# Designing a minibinder against an RCK C-terminal domain-containing protein

The target is an RCK C-terminal domain-containing protein, and the sequence used here may be only one domain of it. Its binding site is almost entirely helical, mixing nonpolar side chains with polar and charged ones.

Target sequence: MRNLAQILREMRSINEIMSITASTSVLLGDKNLAKVVVELHEKLKHVRDEAYRLLFGLRGIKKDVLITITDIVENISDMADSAEDMANLVIRGKELHPTLRSVLDEEERRAFLVQIKHGPLVGRSLMELNLETKAGVRVLAIKRGERWMISPAGKEKLRENDLLLCVGKEKGKDLLKKAIAGTVKI

Starting binder: MESFFAQFKKERLKKFKKQFDRRFGDGNKDSPVAKKLKELLEQLDKTDNISEFFKIVEEFISVFMSLI

Predicted structure:
């Protein structure tokens, strides 16, 4: 059983990841990123429900504190709703190029997806790989099977078919893809 | 997307101001937390970039969480 602080931290993390991913999906017209936003929103809704169930079971809590916690949960939920609205615009857009798309700066850090293939990264932990230092890439979440693991721990070992949601520059994304394929050692 | 952002910004600012006023009312709006929240509200009002807006919103939520 998690305490309320842990639940709220996870809600914030999911919301931050959704915001970055939604913004990138609109910028690039990337439907795959947009679909991830929708999936993460479903996870946030489950975590939010956990927050409310725990909140309504609390005893001896001042009403001002309960109201403040409720405001926080609502703020996070509203932001997540907006991120999904952005993502749905991308998903439902025709194959027409969005007029809001701007010229891309390859030095900008953006969200991207990579899938772990059979290869040298399978079985290695995020801590051993140290992708932030070696590639300037941060792993925000891992989809394993049908479940999203938010802000995975450094001890988490990569498995074949893991889908990594990352943030980084184009050079870091390219390096990671080569490492997954085994054409570059990291 | 500009129309979506303008509407979203307006609604978000209105809600955050309402929450701020409810939490602090006529009370201590000069506390460090209240001053930081006011500063963030001004930044949100001025921001035209949706990615920066999301970042400032996250900071607002983080500071607001310090009240619990």
């Amino acid at each position: 059983m998690r305490n309320l602080a842990q639940i709220l931290r996870e809600m914030r993390s999911i919301n931050e990841i959704m915001s970055i991913t939604a913004s990138t999906s609109v910028l690039l017209g990337d439907k795959n990123l947009a679909k991830v936003v929708v999936e993460l929103h479903e996870k946030l809704k489950h975590v939010r429900d956990e927050a409310y169930r725990l909140l309504f079971g609390l005893r001896g809590i001042k009403k001002d504190v309960l109201i403040t916690i409720t405001d926080i949960v609502e703020n996070i939920s509203d932001m997540a709703d907006s991120a999904e609205d952005m993502a749905n615009l991308v998903i439902r857009g025709k194959e027409l190029h969005p007029t809001l798309r701007s010229v891309l700066d390859e030095e900008e850090r953006r969200a991207f997806l990579v899938q772990i293939k059979h290869g040298p990264l399978v079985g290695r932990s995020l801590m051993e790989l140290n992708l932030e230092t070696k590639a300037g890439v941060r792993v925000l979440a891992i989809k394993r099977g049908e479940r999203w693991m938010i802000s995975p721990a450094g001890k988490e070992k990569l498995r074949e078919n893991d889908l990594l949601l990352c943030v980084g520059k184009e050079k870091g994304k390219d390096l990671l893809k080569k490492a997954i394929a085994g054409t570059v050692k990291i | 997307m500009e129309s979506f952002f303008a509407q979203f910004k307006k609604e978000r600012l209105k809600k955050f101001k309402k929450q701020f006023d409810r939490r602090f009312g006529d009370g201590n709006k000069d506390s460090p937390v209240a001053k930081k929240l006011k500063e963030l509200l001004e930044q949100l009002d001025k921001t035209d970039n949706i990615s920066e807006f999301f970042k400032i919103v996250e900071e607002f939520i983080s500071v607001f969480m310090s009240l619990i």

The binder has 68 residues and meets the target mainly through its first and third helices. Each design is made from the best one so far, called the template, and compared with it. All structures and binding effects come from modelling and evaluating interfaces by computer, and none is measured.

## 1. M65N

M65N makes the binder far less likely to bind, by the model. In the template, M65 on the third helix lies against target L8, R12 and I72. With asparagine, the model cannot place the binder reliably, so there are no new contacts to read. A short, polar amide is probably a poor substitute for a long, nonpolar chain beside leucine and isoleucine. The template keeps M65.

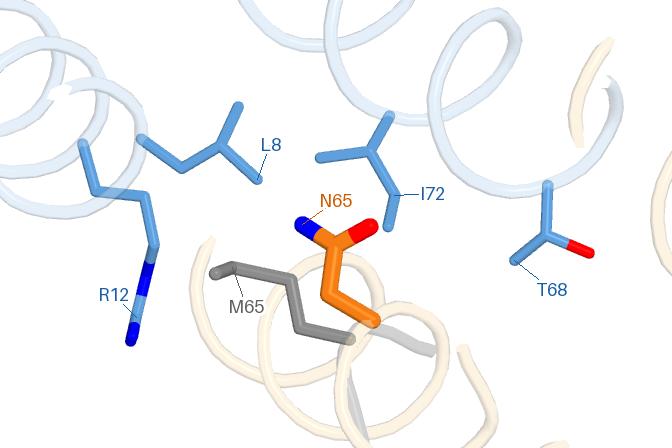
M65N laid onto the earlier design's pose near target L8, R12, T68 and I72, with the old side chain gray, the new one orange and target residues blue. Each close-up shows one of several predicted models, with close polar atoms joined by dashes; a bond that most other predictions lack is treated as absent in the text.

## 2. R22H

With R22H, the predicted chance of binding drops sharply. Binder R22, on the first helix, touches target I67 and forms a salt bridge with target D71. The histidine design has no dependable modelled position on the target. Histidine is shorter and mostly uncharged at neutral pH, so it presumably cannot maintain that charge pair. The replacement is dropped.

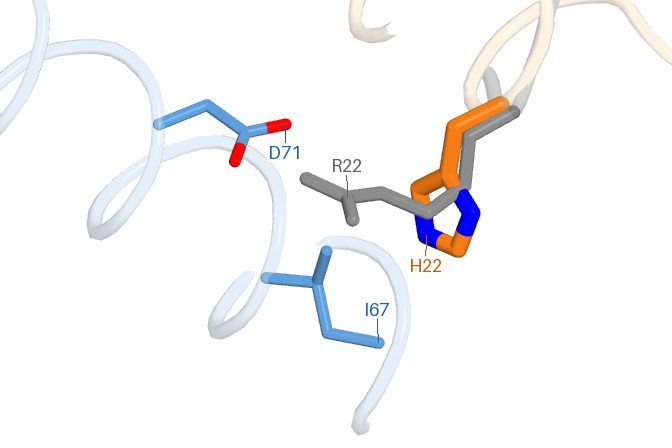
R22H laid onto the earlier design's pose, beside target I67 and D71.

## 3. R22S

The model rates R22S as much less likely to bind. Again it finds no trustworthy arrangement of the complex. Serine has neither the reach to meet target I67 nor the charge to pair with target D71. Together with the histidine result, this suggests that the position needs a long, positive side chain, and R22 stays.

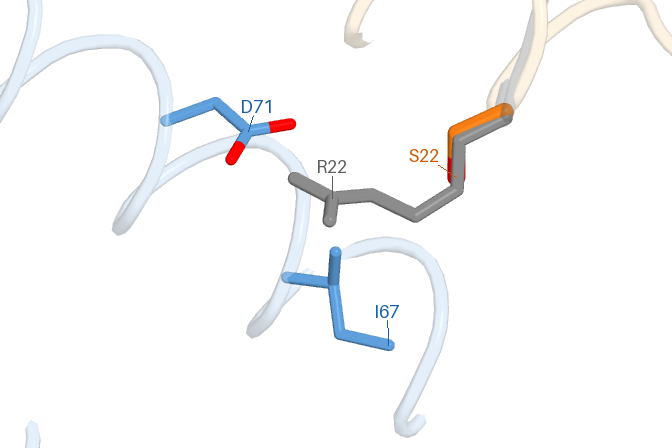
R22S laid onto the earlier design's pose, with target I67 and D71.

## 4. L67F

L67F leaves the binder less likely to bind in the model. Binder L67, at the end of the third helix, only grazes target T68, whereas phenylalanine rests against it. The contacts do not explain the decline, but they show that fuller contact need not make a better design. Leucine is retained.

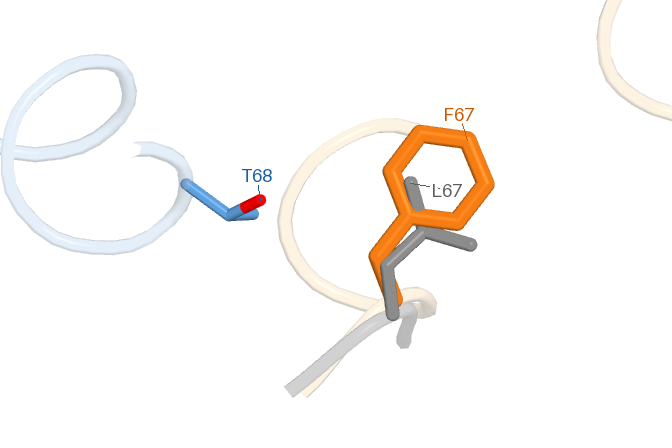
L67F next to target T68.

## 5. E58N

E58N is more likely to bind, by the model. Binder E58, on the third helix, forms a salt bridge with target R12 but also lies against the like-charged target E16. Asparagine gives up the bridge, still touches E16 and makes a hydrogen bond to target N15. Elsewhere, the binder's own R12 gains a hydrogen bond to target N75.

A neutral amide seems to suit this spot because it can hydrogen-bond without repelling the neighboring acid. This design becomes the template.

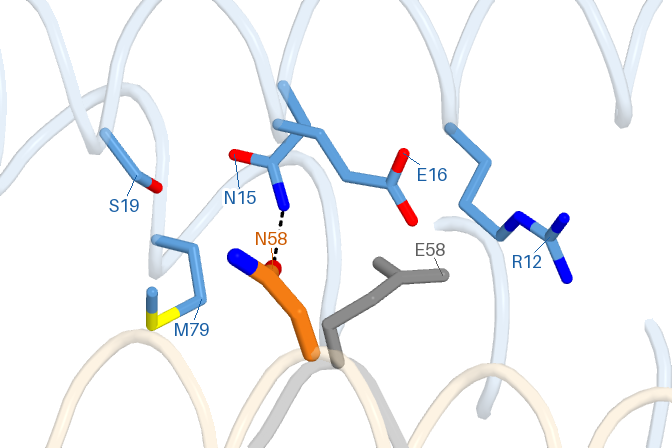
E58N among target R12, N15, E16, S19 and M79.

## 6. M65F

Predicted binding is about as likely with M65F as without it. Phenylalanine keeps methionine's contacts with target L8, R12 and I72 and also reaches I76. Other contacts shift both ways: binder F4 picks up target L89, for example, while binder S62 loses its hydrogen bond to target R12.

Unlike asparagine, the ring is large and nonpolar, which may be why it is tolerated. The template is unchanged.

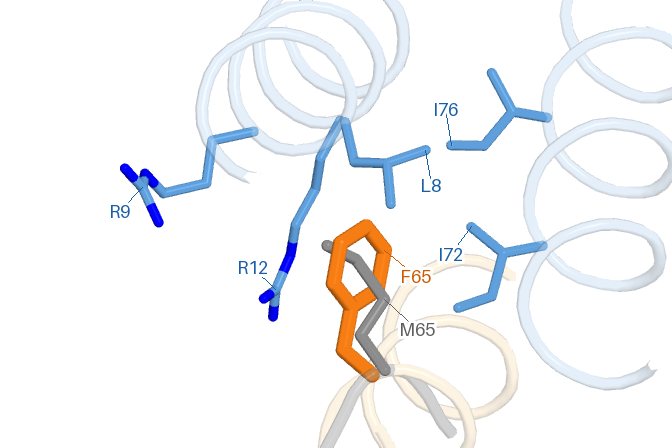
M65F with target L8, R9, R12, I72 and I76.

## 7. V57A

V57A makes binding far more likely, according to the model. Valine and alanine at this third-helix position both touch target M79. With the smaller residue, binder I61 also reaches M79 and binder N58 gains a hydrogen bond to target S19. On the first helix, F8 loses touch with target M79 and R12 no longer lies against target D78, though it keeps the salt bridge.

One reading is that removing valine's branches lets the third helix settle better around M79. Alanine also favors helix formation more than valine does. The new template carries E58N + V57A.

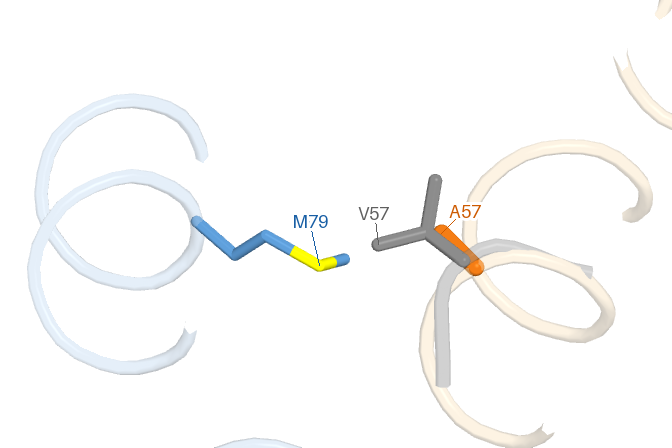
V57A facing target M79.

## 8. A57K

A57K is far less likely to bind than the template, by the model. Alanine sits against target M79, but with lysine the model settles on no reliable complex. A long, charged chain probably crowds a nonpolar spot where even valine appears too large. Alanine stays.

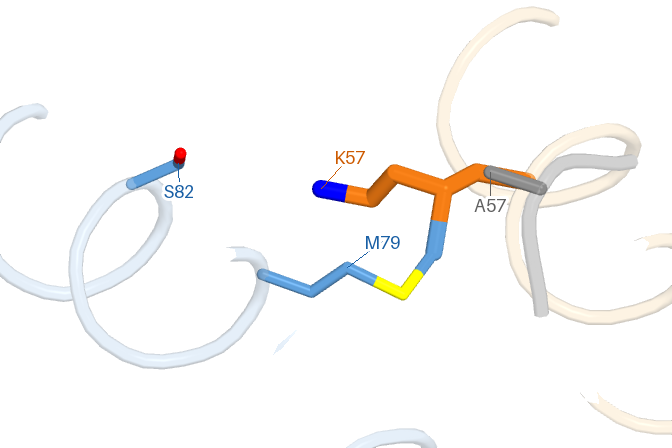
A57K near target M79 and S82.

## 9. M65F

On the template that now carries A57, M65F again leaves the predicted chance of binding about the same. The ring meets target L8, R12 and I72, just as methionine does, and binder F54 gains contact with target A83. Either large nonpolar residue seems to serve, and M65 is kept.

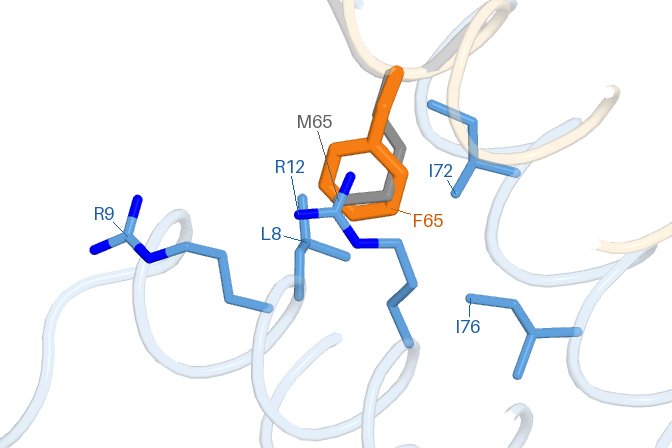
M65F in the A57 template, with target L8, R9, R12, I72 and I76.

## 10. R12F + Q19T

The model finds R12F + Q19T much less likely to bind. Both replacements are on the first helix. Binder R12 has a hydrogen bond to target N75 and a salt bridge with target D78, and phenylalanine trades these for contact with target M79. Threonine preserves glutamine's contact with target D71 and its hydrogen bond to N75. Elsewhere, binder M1, F4 and I61 lose touch with target V26, S82 and N75, respectively.

A rigid ring or a short, branched threonine could unsettle the helix's fit, but the pair does not reveal which matters. Neither is kept.

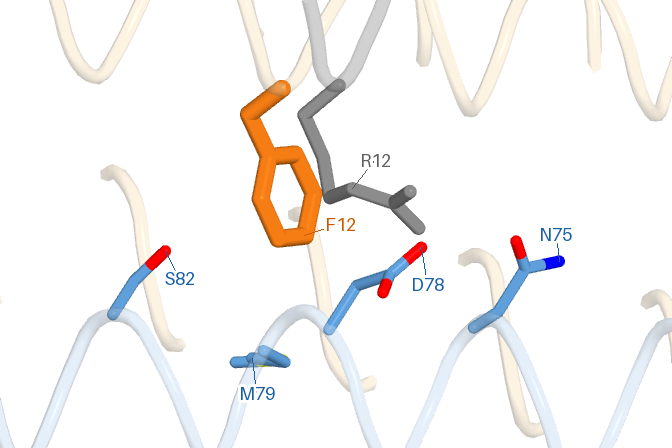
R12F with target N75, D78, M79 and S82.

## 11. I56L

I56L makes no real difference to how likely the binder is to bind in the model. Although the position is on the third helix, neither residue makes lasting contact with the target. A swap between similar side chains outside the interface would be expected to matter little. The template keeps I56.

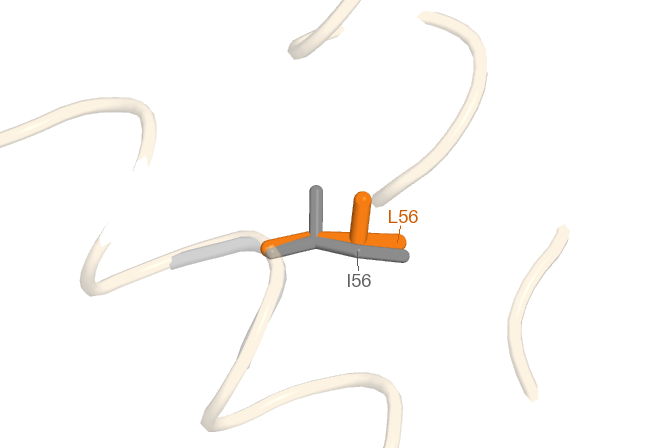
I56L, with no target residue close enough to be drawn.

## 12. M1Y + M65D

With M1Y + M65D, binding becomes far less likely, by the model. At the binder's N terminus, methionine touches target V26 and L89, while tyrosine touches only V26. Aspartate at binder position 65 forms a salt bridge with target R12 and still meets I72, but loses L8. Binder I61 and F64 also lose contact with target M79 and I72, respectively.

The result fits the idea that position 65 needs nonpolar bulk, although tyrosine may share the blame. Both methionines stay.

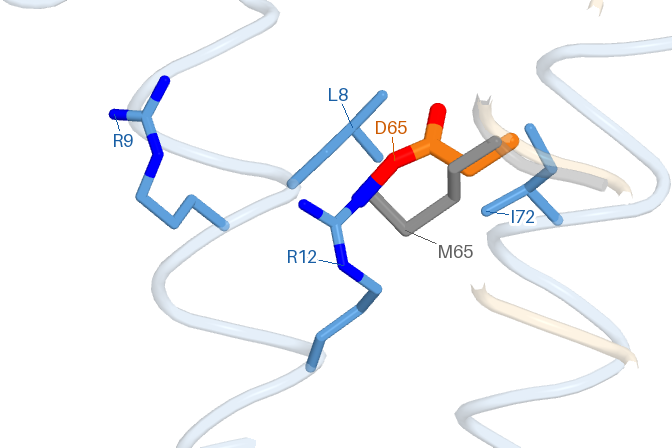
M65D beside target L8, R9, R12 and I72.

## 13. Q19H + S62D

Q19H + S62D greatly lowers the modelled likelihood of binding. Binder Q19 touches target D71 and hydrogen-bonds to N75, whereas histidine lies against E74 and N75 and hydrogen-bonds to D78. On the third helix, aspartate turns serine's hydrogen bond with target R12 into a salt bridge. Binder F4 moves from target S82 and D85 to L89, a contact that binder M1 loses.

These shifts suggest a displaced first helix, though the effects of the two replacements cannot be separated. Once more, a new salt bridge to target R12 is not enough, and the template stands.

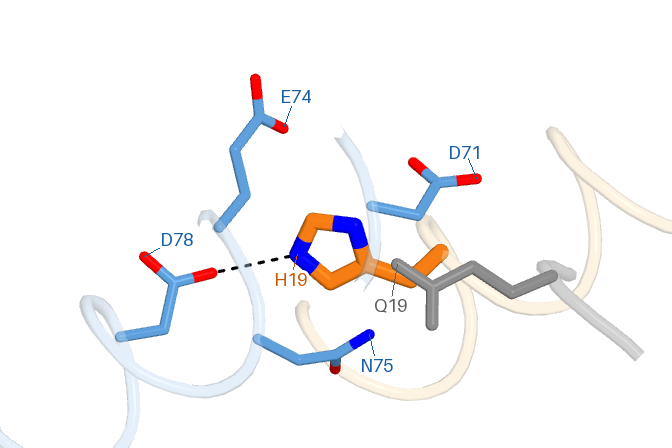
Q19H with target D71, E74, N75 and D78.

## 14. F64Q

By the model, F64Q is more likely to bind. Binder F64, on the third helix, lies against target T68, D71 and I72. Glutamine keeps the I72 contact and adds a hydrogen bond to target N75. Among the accompanying shifts, binder M65 reaches target R9, and binder I68 exchanges target I72 for V65.

This patch is partly polar, so an amide that can hydrogen-bond may suit it better than a ring beside an aspartate. F64Q joins the template.

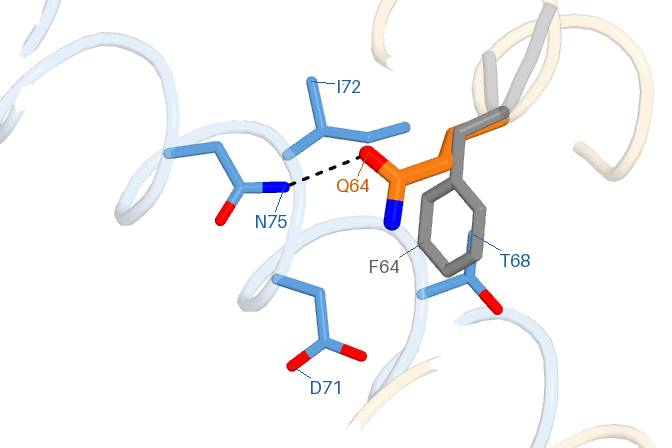
F64Q among target T68, D71, I72 and N75.

## 15. A6K

The model sees A6K as about equally likely to bind. Neither alanine nor lysine at this first-helix position touches the target consistently. That probably explains why lysine is harmless here but costly at binder position 57. The template retains A6.

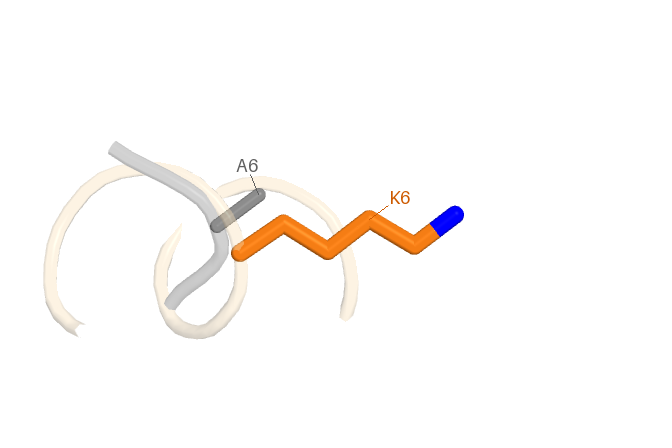
A6K, with no target residue near enough to appear.

## 16. R12M + I50L

R12M + I50L raises the predicted chance of binding. Binder R12 gives up its hydrogen bond to target N75 and its salt bridge with D78, and methionine rests against target M79 instead. On the third helix, leucine keeps isoleucine's contact with target M86. Binder M1 and F8 now reach M86 too, and binder F54 meets target A83.

Fuller nonpolar contact around M79 and M86 plausibly outweighs the lost polar bonds, but neither replacement can take the credit alone. Phenylalanine at position 12 also reached M79, in a design that fared much worse. Methionine's flexibility may be the difference, or the accompanying replacements may be. Both R12M and I50L are carried forward.

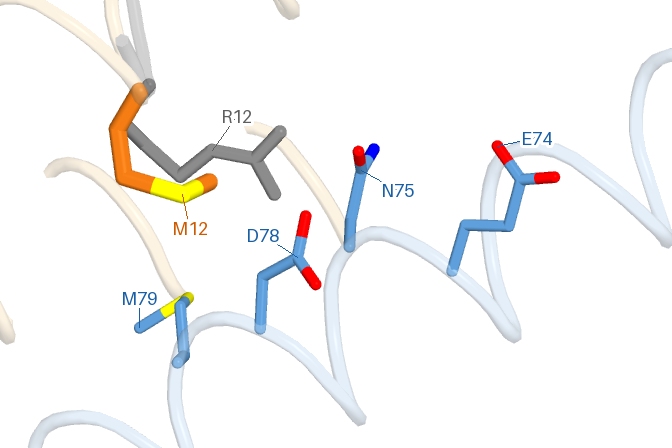
R12M with target E74, N75, D78 and M79.

## What the predictions favor

The best design is R12M + I50L + V57A + E58N + F64Q. By the model, it is far more likely to bind than the starting binder, and its interface is predicted with confidence.

Final binder: MESFFAQFKKEMLKKFKKQFDRRFGDGNKDSPVAKKLKELLEQLDKTDNLSEFFKIANEFISVQMSLI

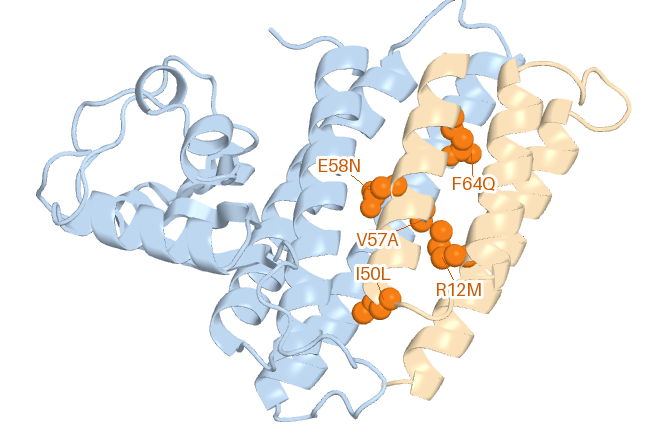
The whole final complex, with the target pale blue, the binder pale orange and the side chains that differ from the start shown as orange spheres.

The predictions favor a nonpolar surface over target M79 and M86, supplied by binder F4, F8, M12, L50, F54 and A57, with M1 extending it toward target V26 and L89. Position 57 does best when small. Around target L8, I72 and I76, binder I61 and M65 provide further nonpolar contact, and position 65 accepts methionine or phenylalanine. Several of these residues, including F4, F8, F54 and I61, are never varied, so their role is inferred from contacts alone.

On the polar patches, the model favors arginine at binder position 22 opposite target D71, and neutral amides at 58 and 64. N58 hydrogen-bonds to target N15 and S19, and Q64 to target N75. Binder Q19 also bonds to N75 and binder K15 pairs with target D78, though neither is tested alone.

The predictions argue against a short polar residue at binder position 65, histidine or serine at 22, lysine at 57, phenylalanine at 67 and an acid at 58 beside target E16. An extra salt bridge is no guarantee of improvement, and the replacements tried outside the interface, at 6 and 56, change little.